Engineer: The target is an ArsR family transcriptional regulator from Haloarcula: METSIPDVIWDTGMDRVFEALFTRRRRMILFMLKQDSPRQIVDFLPRSVGAQSTETELRHDDLPRLASLAYINWDRAADEVSRGQRFDEIEPMLELLENHADELPDNWPQR

The starting design is a 75-residue minibinder: MKKLKVDLEKDGKKIKAELEIDDKKLLPDENSLVMQKYKGIQLFIMLEKNGEIEIVAVDEKGKVWDITEEKLEKN

The predicted pose of the binder on its target:
Amino acid sequence: METSIPDVIWDTGMDRVFEALFTRRRRMILFMLKQDSPRQIVDFLPRSVGAQSTETELRHDDLPRLASLAYINWDRAADEVSRGQRFDEIEPMLELLENHADELPDNWPQR
Amino acid sequence: MKKLKVDLEKDGKKIKAELEIDDKKLLPDENSLVMQKYKGIQLFIMLEKNGEIEIVAVDEKGKVWDITEEKLEKN
Repeated sequence: METSIPDVIWDTGMDRVFEALFTRRRRMILFMLKQDSPRQIVDFLPRSVGAQSTETELRHDDLPRLASLAYINWDRAADEVSRGQRFDEIEPMLELLENHADELPDNWPQR
Repeated sequence: MKKLKVDLEKDGKKIKAELEIDDKKLLPDENSLVMQKYKGIQLFIMLEKNGEIEIVAVDEKGKVWDITEEKLEKN
């Protein structure tokens, strides 16, 4: 079994990818933008009564973080979110996750 | 496995979805996101700490559908 850790895991670019994928809402936002862009913020909210707390978290945490990583553009005046300058850096990872989702352990590492 | 029943609606069209979800993938934490497709509609499903299920549904044309009912059956 090989035990070496590839240099790519220490790359600052991979740190950005991991940070962007860290929360489930960030993952959802990125997948939805991969499918279609631009989008209104309401597209990311559950369509049920009581979704107000989710909107606050999106506006104060996930959207600012993804924008600071340049994976999205957030036009605050229009409440519009689009693919950012660095979106092409994370898109291959999103495709990898999509295409191999059934191969990933539920609670990696499994045990 | 748990069964999730979701009623979807857009522009007068209604779809009743039944999904089987692995219990280990639907957890009340920041990292658990279930992504499943039903008849071409991509569902993003999240369990909140208070036990509520949050769902976002997007069709093949990128349009978001309303969730008029969701029910997670305990078995």

How does it sit?

Analyst: The structures and outcomes here are all computed predictions, not laboratory measurements. Binder L33, M35, F44, M46, V56 and V58 cover a helical patch formed by target M28, F31 and M32. Around it, binder E48 forms salt bridges with target R24 and R25, binder E54 with target R25, and binder D66 with target R47. Several binder backbone groups add hydrogen bonds. This design is our initial reference, and any mutant that improves on the reference replaces it.

Engineer: Would K3R/L27V/K63E be preferred over the reference?

Analyst: No, they are predicted to bind about equally. Binder positions 3 and 63 make no lasting target contact before or after. Loop residue L27 grazes target R24 and N107, and valine grazes only N107, so little changes.

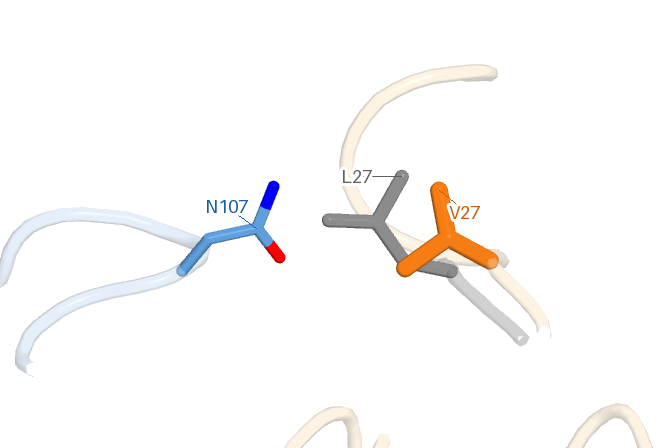
L27V near target N107, with the old side chain gray, the new one orange and target residues blue. Here and below, any dashes link polar atoms that lie close in one sampled model; the text counts only contacts that most of the models share.

Engineer: Is L33Y favourable or unfavourable?

Analyst: Unfavourable, in the prediction. The loop leucine lies against target R24, R27 and M28, while tyrosine reaches only R24. The pose shifts, and binder D29, N31 and S32 lose their backbone hydrogen bonds to the target. The larger ring probably doesn't fit here.

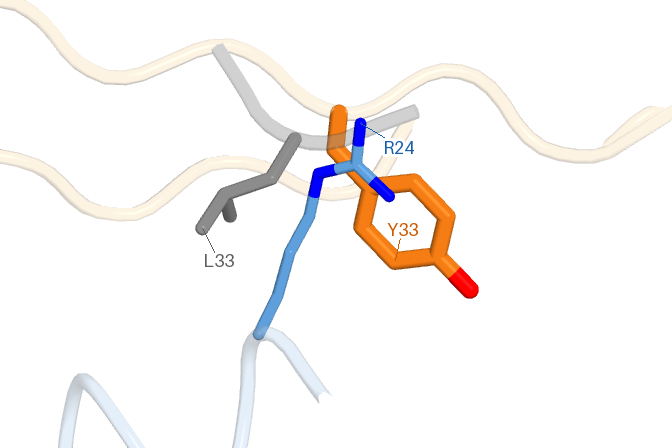
L33Y beside target R24, with the old binder laid onto the new pose.

Engineer: Suppose M46T goes in. What happens to binding?

Analyst: Predicted binding drops sharply. Binder M46, on strand 4, nestles against target R24, R25 and M28, and the mutant has no reliable placement. Short, polar threonine probably cannot replace that long nonpolar side chain.

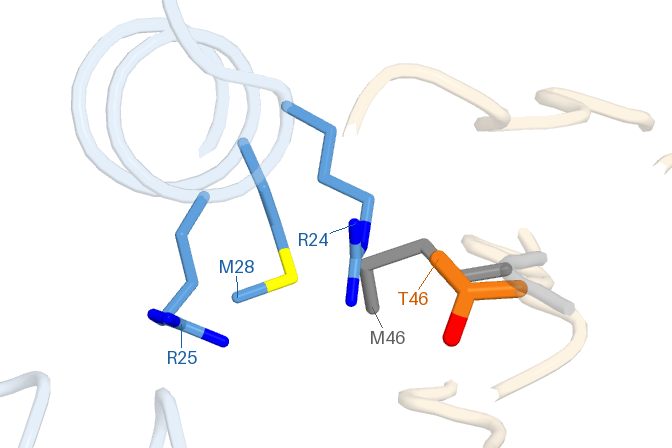
M46T with target R24, R25 and M28.

Engineer: Could F44K boost binding?

Analyst: No, it is expected to weaken it greatly. This strand 4 ring rests on target M28, F31 and M32, and with lysine the binder finds no dependable pose. Burying a charge against that greasy patch is likely costly.

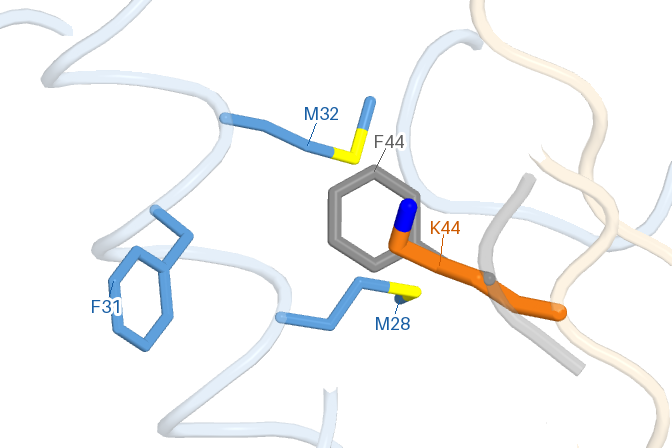
F44K with target M28, F31 and M32.

Engineer: Does E48Q beat the reference?

Analyst: No, neither is predicted to bind better. On strand 4, the salt bridges to target R24 and R25 become faint contacts. They seem dispensable, perhaps because water competes for these charges.

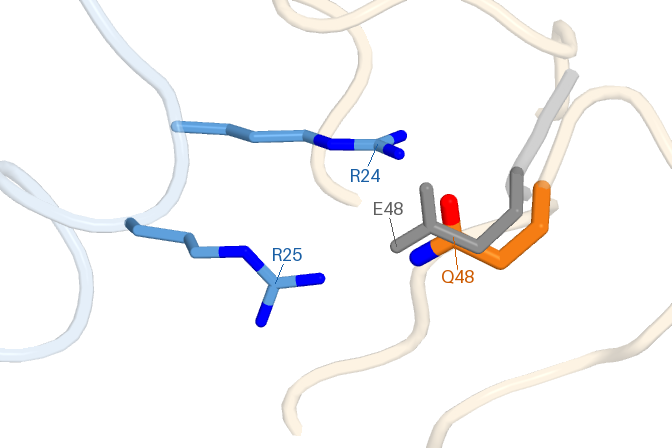
E48Q with target R24 and R25.

Engineer: How would you class V58N/G62W/I67Y?

Analyst: As unfavourable for predicted binding. Binder N58 keeps valine's contact with target M32 and adds hydrogen bonds to Q35 and R39. But W62 loses glycine's backbone bond to target R39, and Y67 loses a light touch on target R47. Binder D59 and V64 also let go, while binder K63 pairs with target D43 and binder E60 nears the like-charged target D36. No single mutation can be blamed.

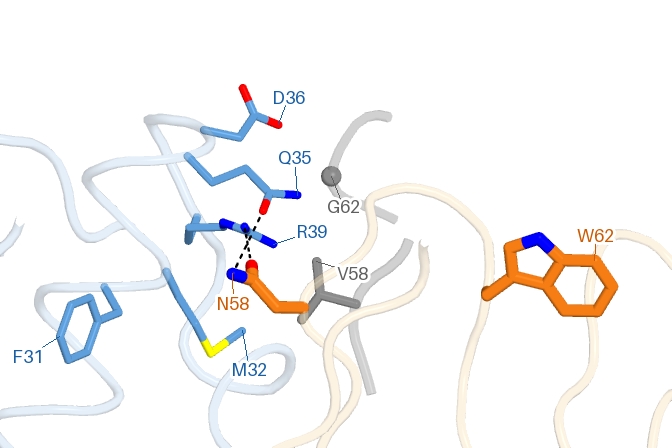
V58N and G62W with target F31, M32, Q35, D36 and R39.

Engineer: What does L47V do to binding?

Analyst: Predicted binding stays put. This strand 4 residue bonds to target R24 through its backbone, which valine does too. Binder N31 gains hydrogen bonds to the backbone of target F22 and R24, without evident benefit.

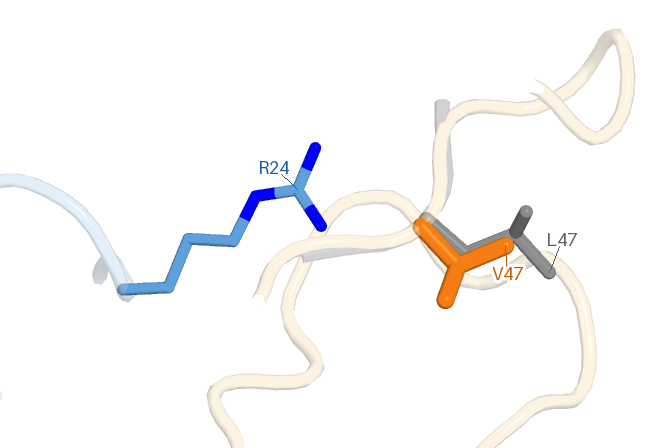
L47V near target R24.

Engineer: Might E30N strengthen binding?

Analyst: Yes, it likely does. The loop glutamate only brushes target R24. Asparagine settles against target T23 and makes a backbone-to-backbone hydrogen bond with R24, though binder L33 loses contact with that arginine. The shorter, neutral residue may let the loop sit closer. E30N joins the reference.

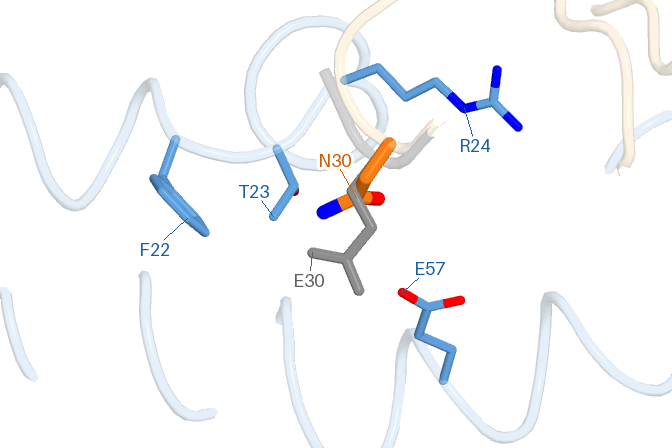
E30N with target F22, T23, R24 and E57.

Engineer: Would D29A/F44L/E48Y be preferred over this reference?

Analyst: No, the reference is predicted to bind far better. The mutant has no trustworthy pose. It alters a loop residue whose backbone bonds to target R24, the ring over target M28, F31 and M32, and the glutamate pairing with target R24 and R25. A smaller side chain at binder 44 may hurt, but the effects can't be separated.

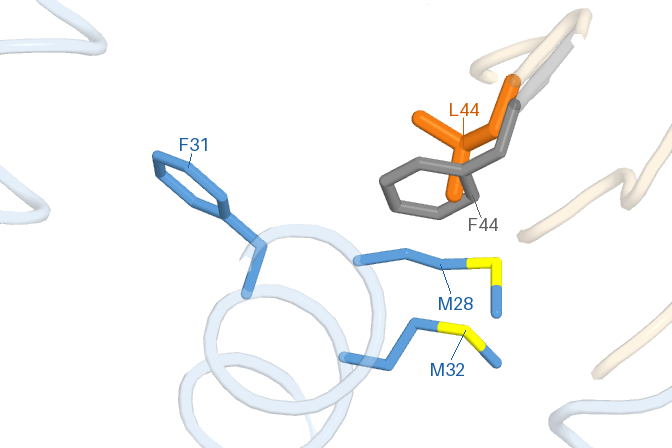
F44L with target M28, F31 and M32.

Engineer: Is K2Y a help or a hindrance?

Analyst: A help, by the prediction, so it is carried forward. Neither residue at this strand 1 position holds a target contact, and binder K25 loses its contact with target D106. The contacts don't explain the gain.

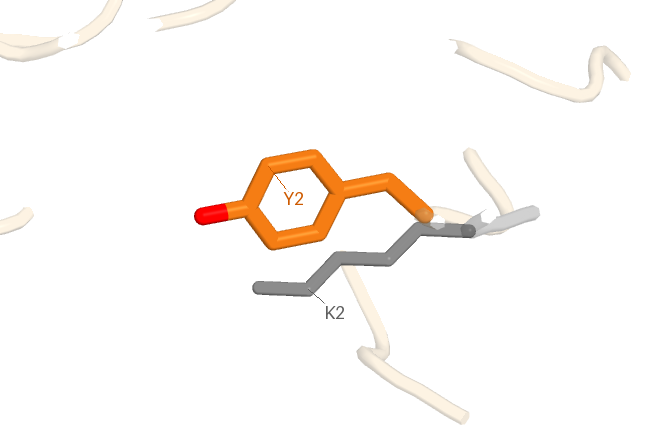
K2Y, with no target residue close enough to draw.

Engineer: If I67L is introduced, what happens?

Analyst: Binding is expected to hold steady. Both isomers, on strand 6, just skim target R47. Binder K25 regains target D106, while binder D22 comes near that same negative charge.

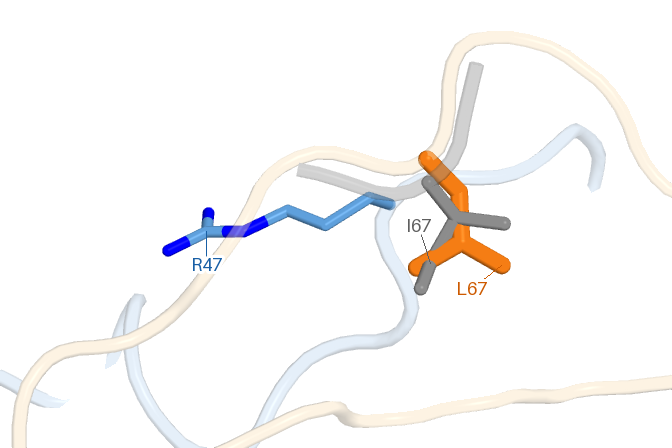
I67L beside target R47.

Engineer: Could L47K raise affinity?

Analyst: No, it likely stays level. The backbone bond to target R24 survives, and binder K25 again meets target D106. Since valine is tolerated too, position 47 seems to contribute mainly its backbone.

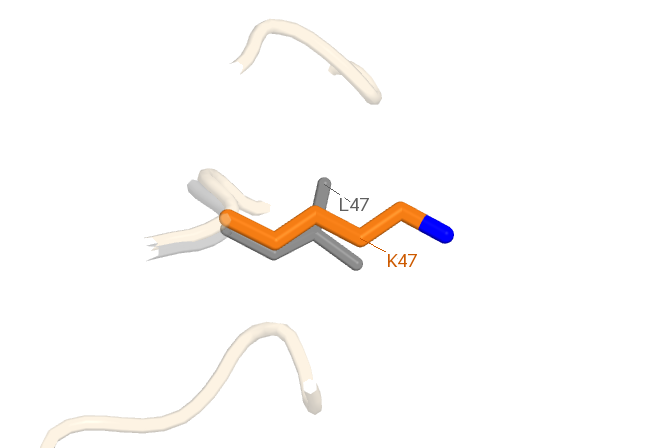
L47K, with no target residue close enough to draw.

Engineer: Would L27K/K49E/E70Q be the better choice?

Analyst: No, it is modelled as about equal to the reference. Binder 27 still grazes target R24, loop position 49 stays out of contact, and Q70, on strand 6, gains only a faint touch on target S48.

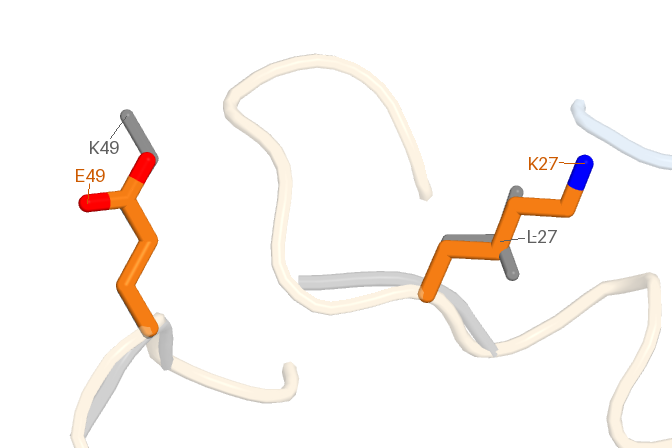
L27K and K49E, with no target residue close enough to draw.

Engineer: Is G62D favourable?

Analyst: It is predicted to be strongly unfavourable. Aspartate keeps this loop's backbone bond to target R39, hydrogen-bonds to Q35 and presses against Q35 and D36. That puts two negative charges together, and repulsion may outweigh the added contacts. With the tryptophan-bearing mutant also faring worse, the loop may simply need glycine's small size or flexibility.

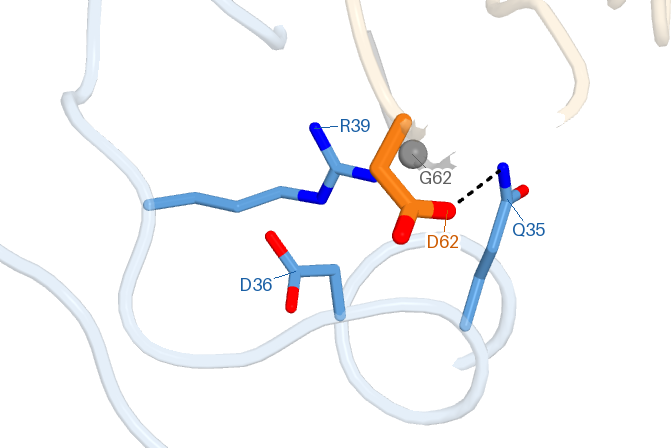
G62D with target Q35, D36 and R39.

Engineer: Say we introduce F44D/M46D/E54M. How does binding respond?

Analyst: Predicted binding falls steeply, and no convincing pose remains. Two acids replace the side chains covering target M28 and its neighbours. Strand 5 also gives up the glutamate that engages target R25, P46 and T54. Charging the nonpolar core is a plausible cause, though the mutations aren't isolated.

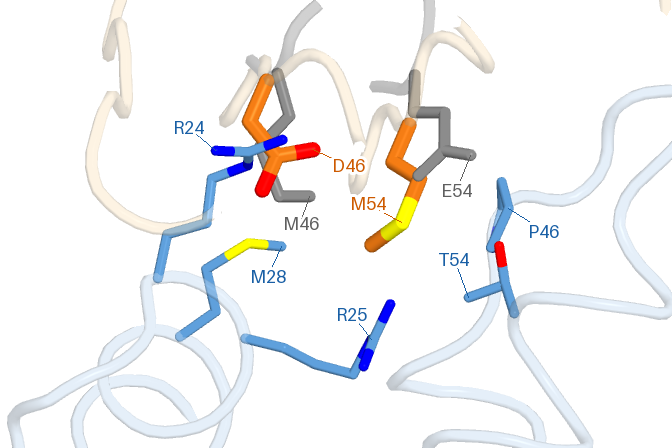
E54M and M46D with target R24, R25, M28, P46 and T54.

Engineer: Could L27K/L43F/E70Q boost binding?

Analyst: Yes, it likely does, and all three enter the reference. Binder Q70 lies against target S48 and V49 and hydrogen-bonds to the V49 backbone, where glutamate had no lasting contact. Binder K27 skims target D106 and N107 as well as R24. Binder I53 and I55 gain backbone bonds to target S48 and R47 respectively, and binder N31 bonds to target P109. Binder N30 loses its backbone bond to target R24, and binder V58 loosens from target M32.

Position 43, on strand 4, stays off the target. L27K/E70Q is neutral alongside K49E, so either L43F helps indirectly or K49E masks a benefit.

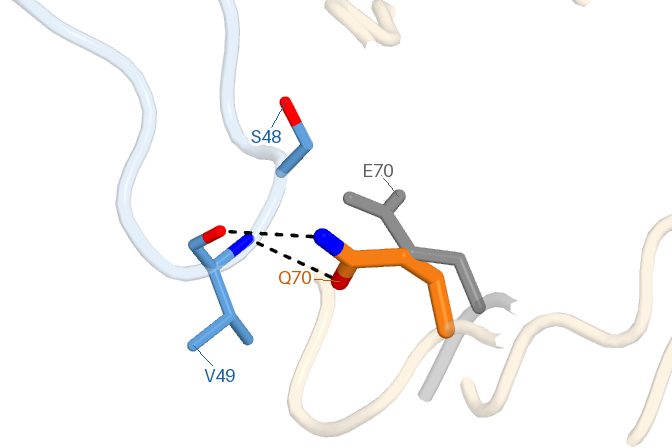
E70Q with target S48 and V49.

Engineer: Would I55E be preferred?

Analyst: No, the reference is predicted to bind better. Binder I55, on strand 5, rests on target S48 and makes backbone bonds to R47 and S48, whereas glutamate merely brushes P46 and R47. Binder I67 and Q70 lose hold of target S48, and Q70 its bond to V49, although binder N30 and M46 regain contacts. Isoleucine's preference for strands may keep this edge aligned.

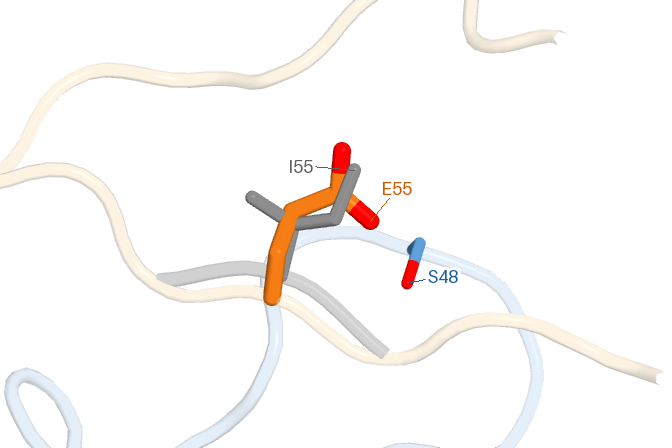
I55E beside target S48.

Engineer: Favourable or unfavourable: V58R?

Analyst: Strongly unfavourable, as modelled. The strand 5 valine lightly touches target M32, Q35 and R39. Arginine leans on M32 and Q35 and hydrogen-bonds to Q35 and the F31 backbone, but brings its positive charge near R39. Binder N31, I55 and Q70 lose contacts, while binder N30 and M46 regain some. Repulsion may contribute. The asparagine-bearing mutant also adds hydrogen bonds yet fares worse, so a small nonpolar residue may suit this spot.

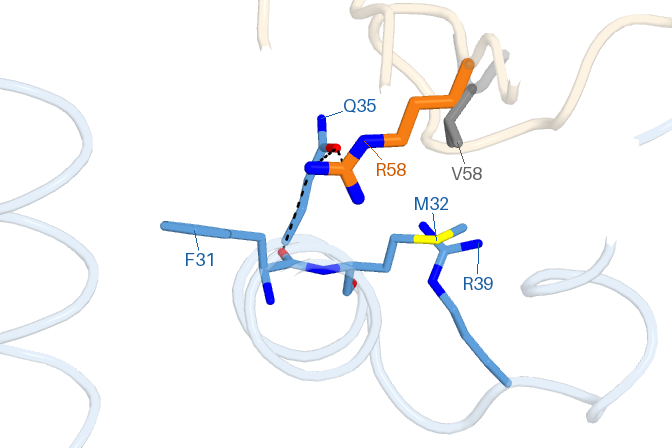
V58R with target F31, M32, Q35 and R39.

Engineer: Which design comes out best overall?

Analyst: The one carrying K2Y/L27K/E30N/L43F/E70Q, with a confidently modelled interface and far better predicted binding than the start: MYKLKVDLEKDGKKIKAELEIDDKKLKPDNNSLVMQKYKGIQFFIMLEKNGEIEIVAVDEKGKVWDITEQKLEKN

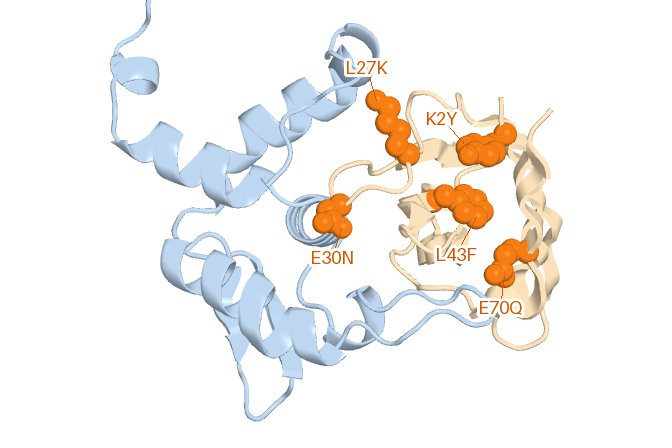
The final complex, with the target pale blue, the binder pale orange and side chains that differ from the start as orange spheres.

Engineer: So what does this target want from a binder?

Analyst: The predictions favour nonpolar cover for target M28, F31 and M32: an aromatic F44, a long M46 and a compact L33 on the binder, flanked by M35 and V56. They also favour backbone hydrogen bonds on both sides of that patch. The binder loop from D29 to S32 holds target R24 and R27, while binder I53 and I55 follow target R47 and S48. Isoleucine suits binder 55, and neutral amides at 30 and 70 fit the best design, though only N30's benefit is isolated.

Binder acids E48, E54 and D66 meet target arginines, but the charge at 48 appears optional, and position 47 accepts varied side chains. The predictions argue against charge at binder 44, a short polar residue at 46, a bulky ring at 33 and glutamate at 55. They favour keeping binder V58 and G62 small, since extra hydrogen bonds there don't make up for changes that bring like charges near target R39 or D36.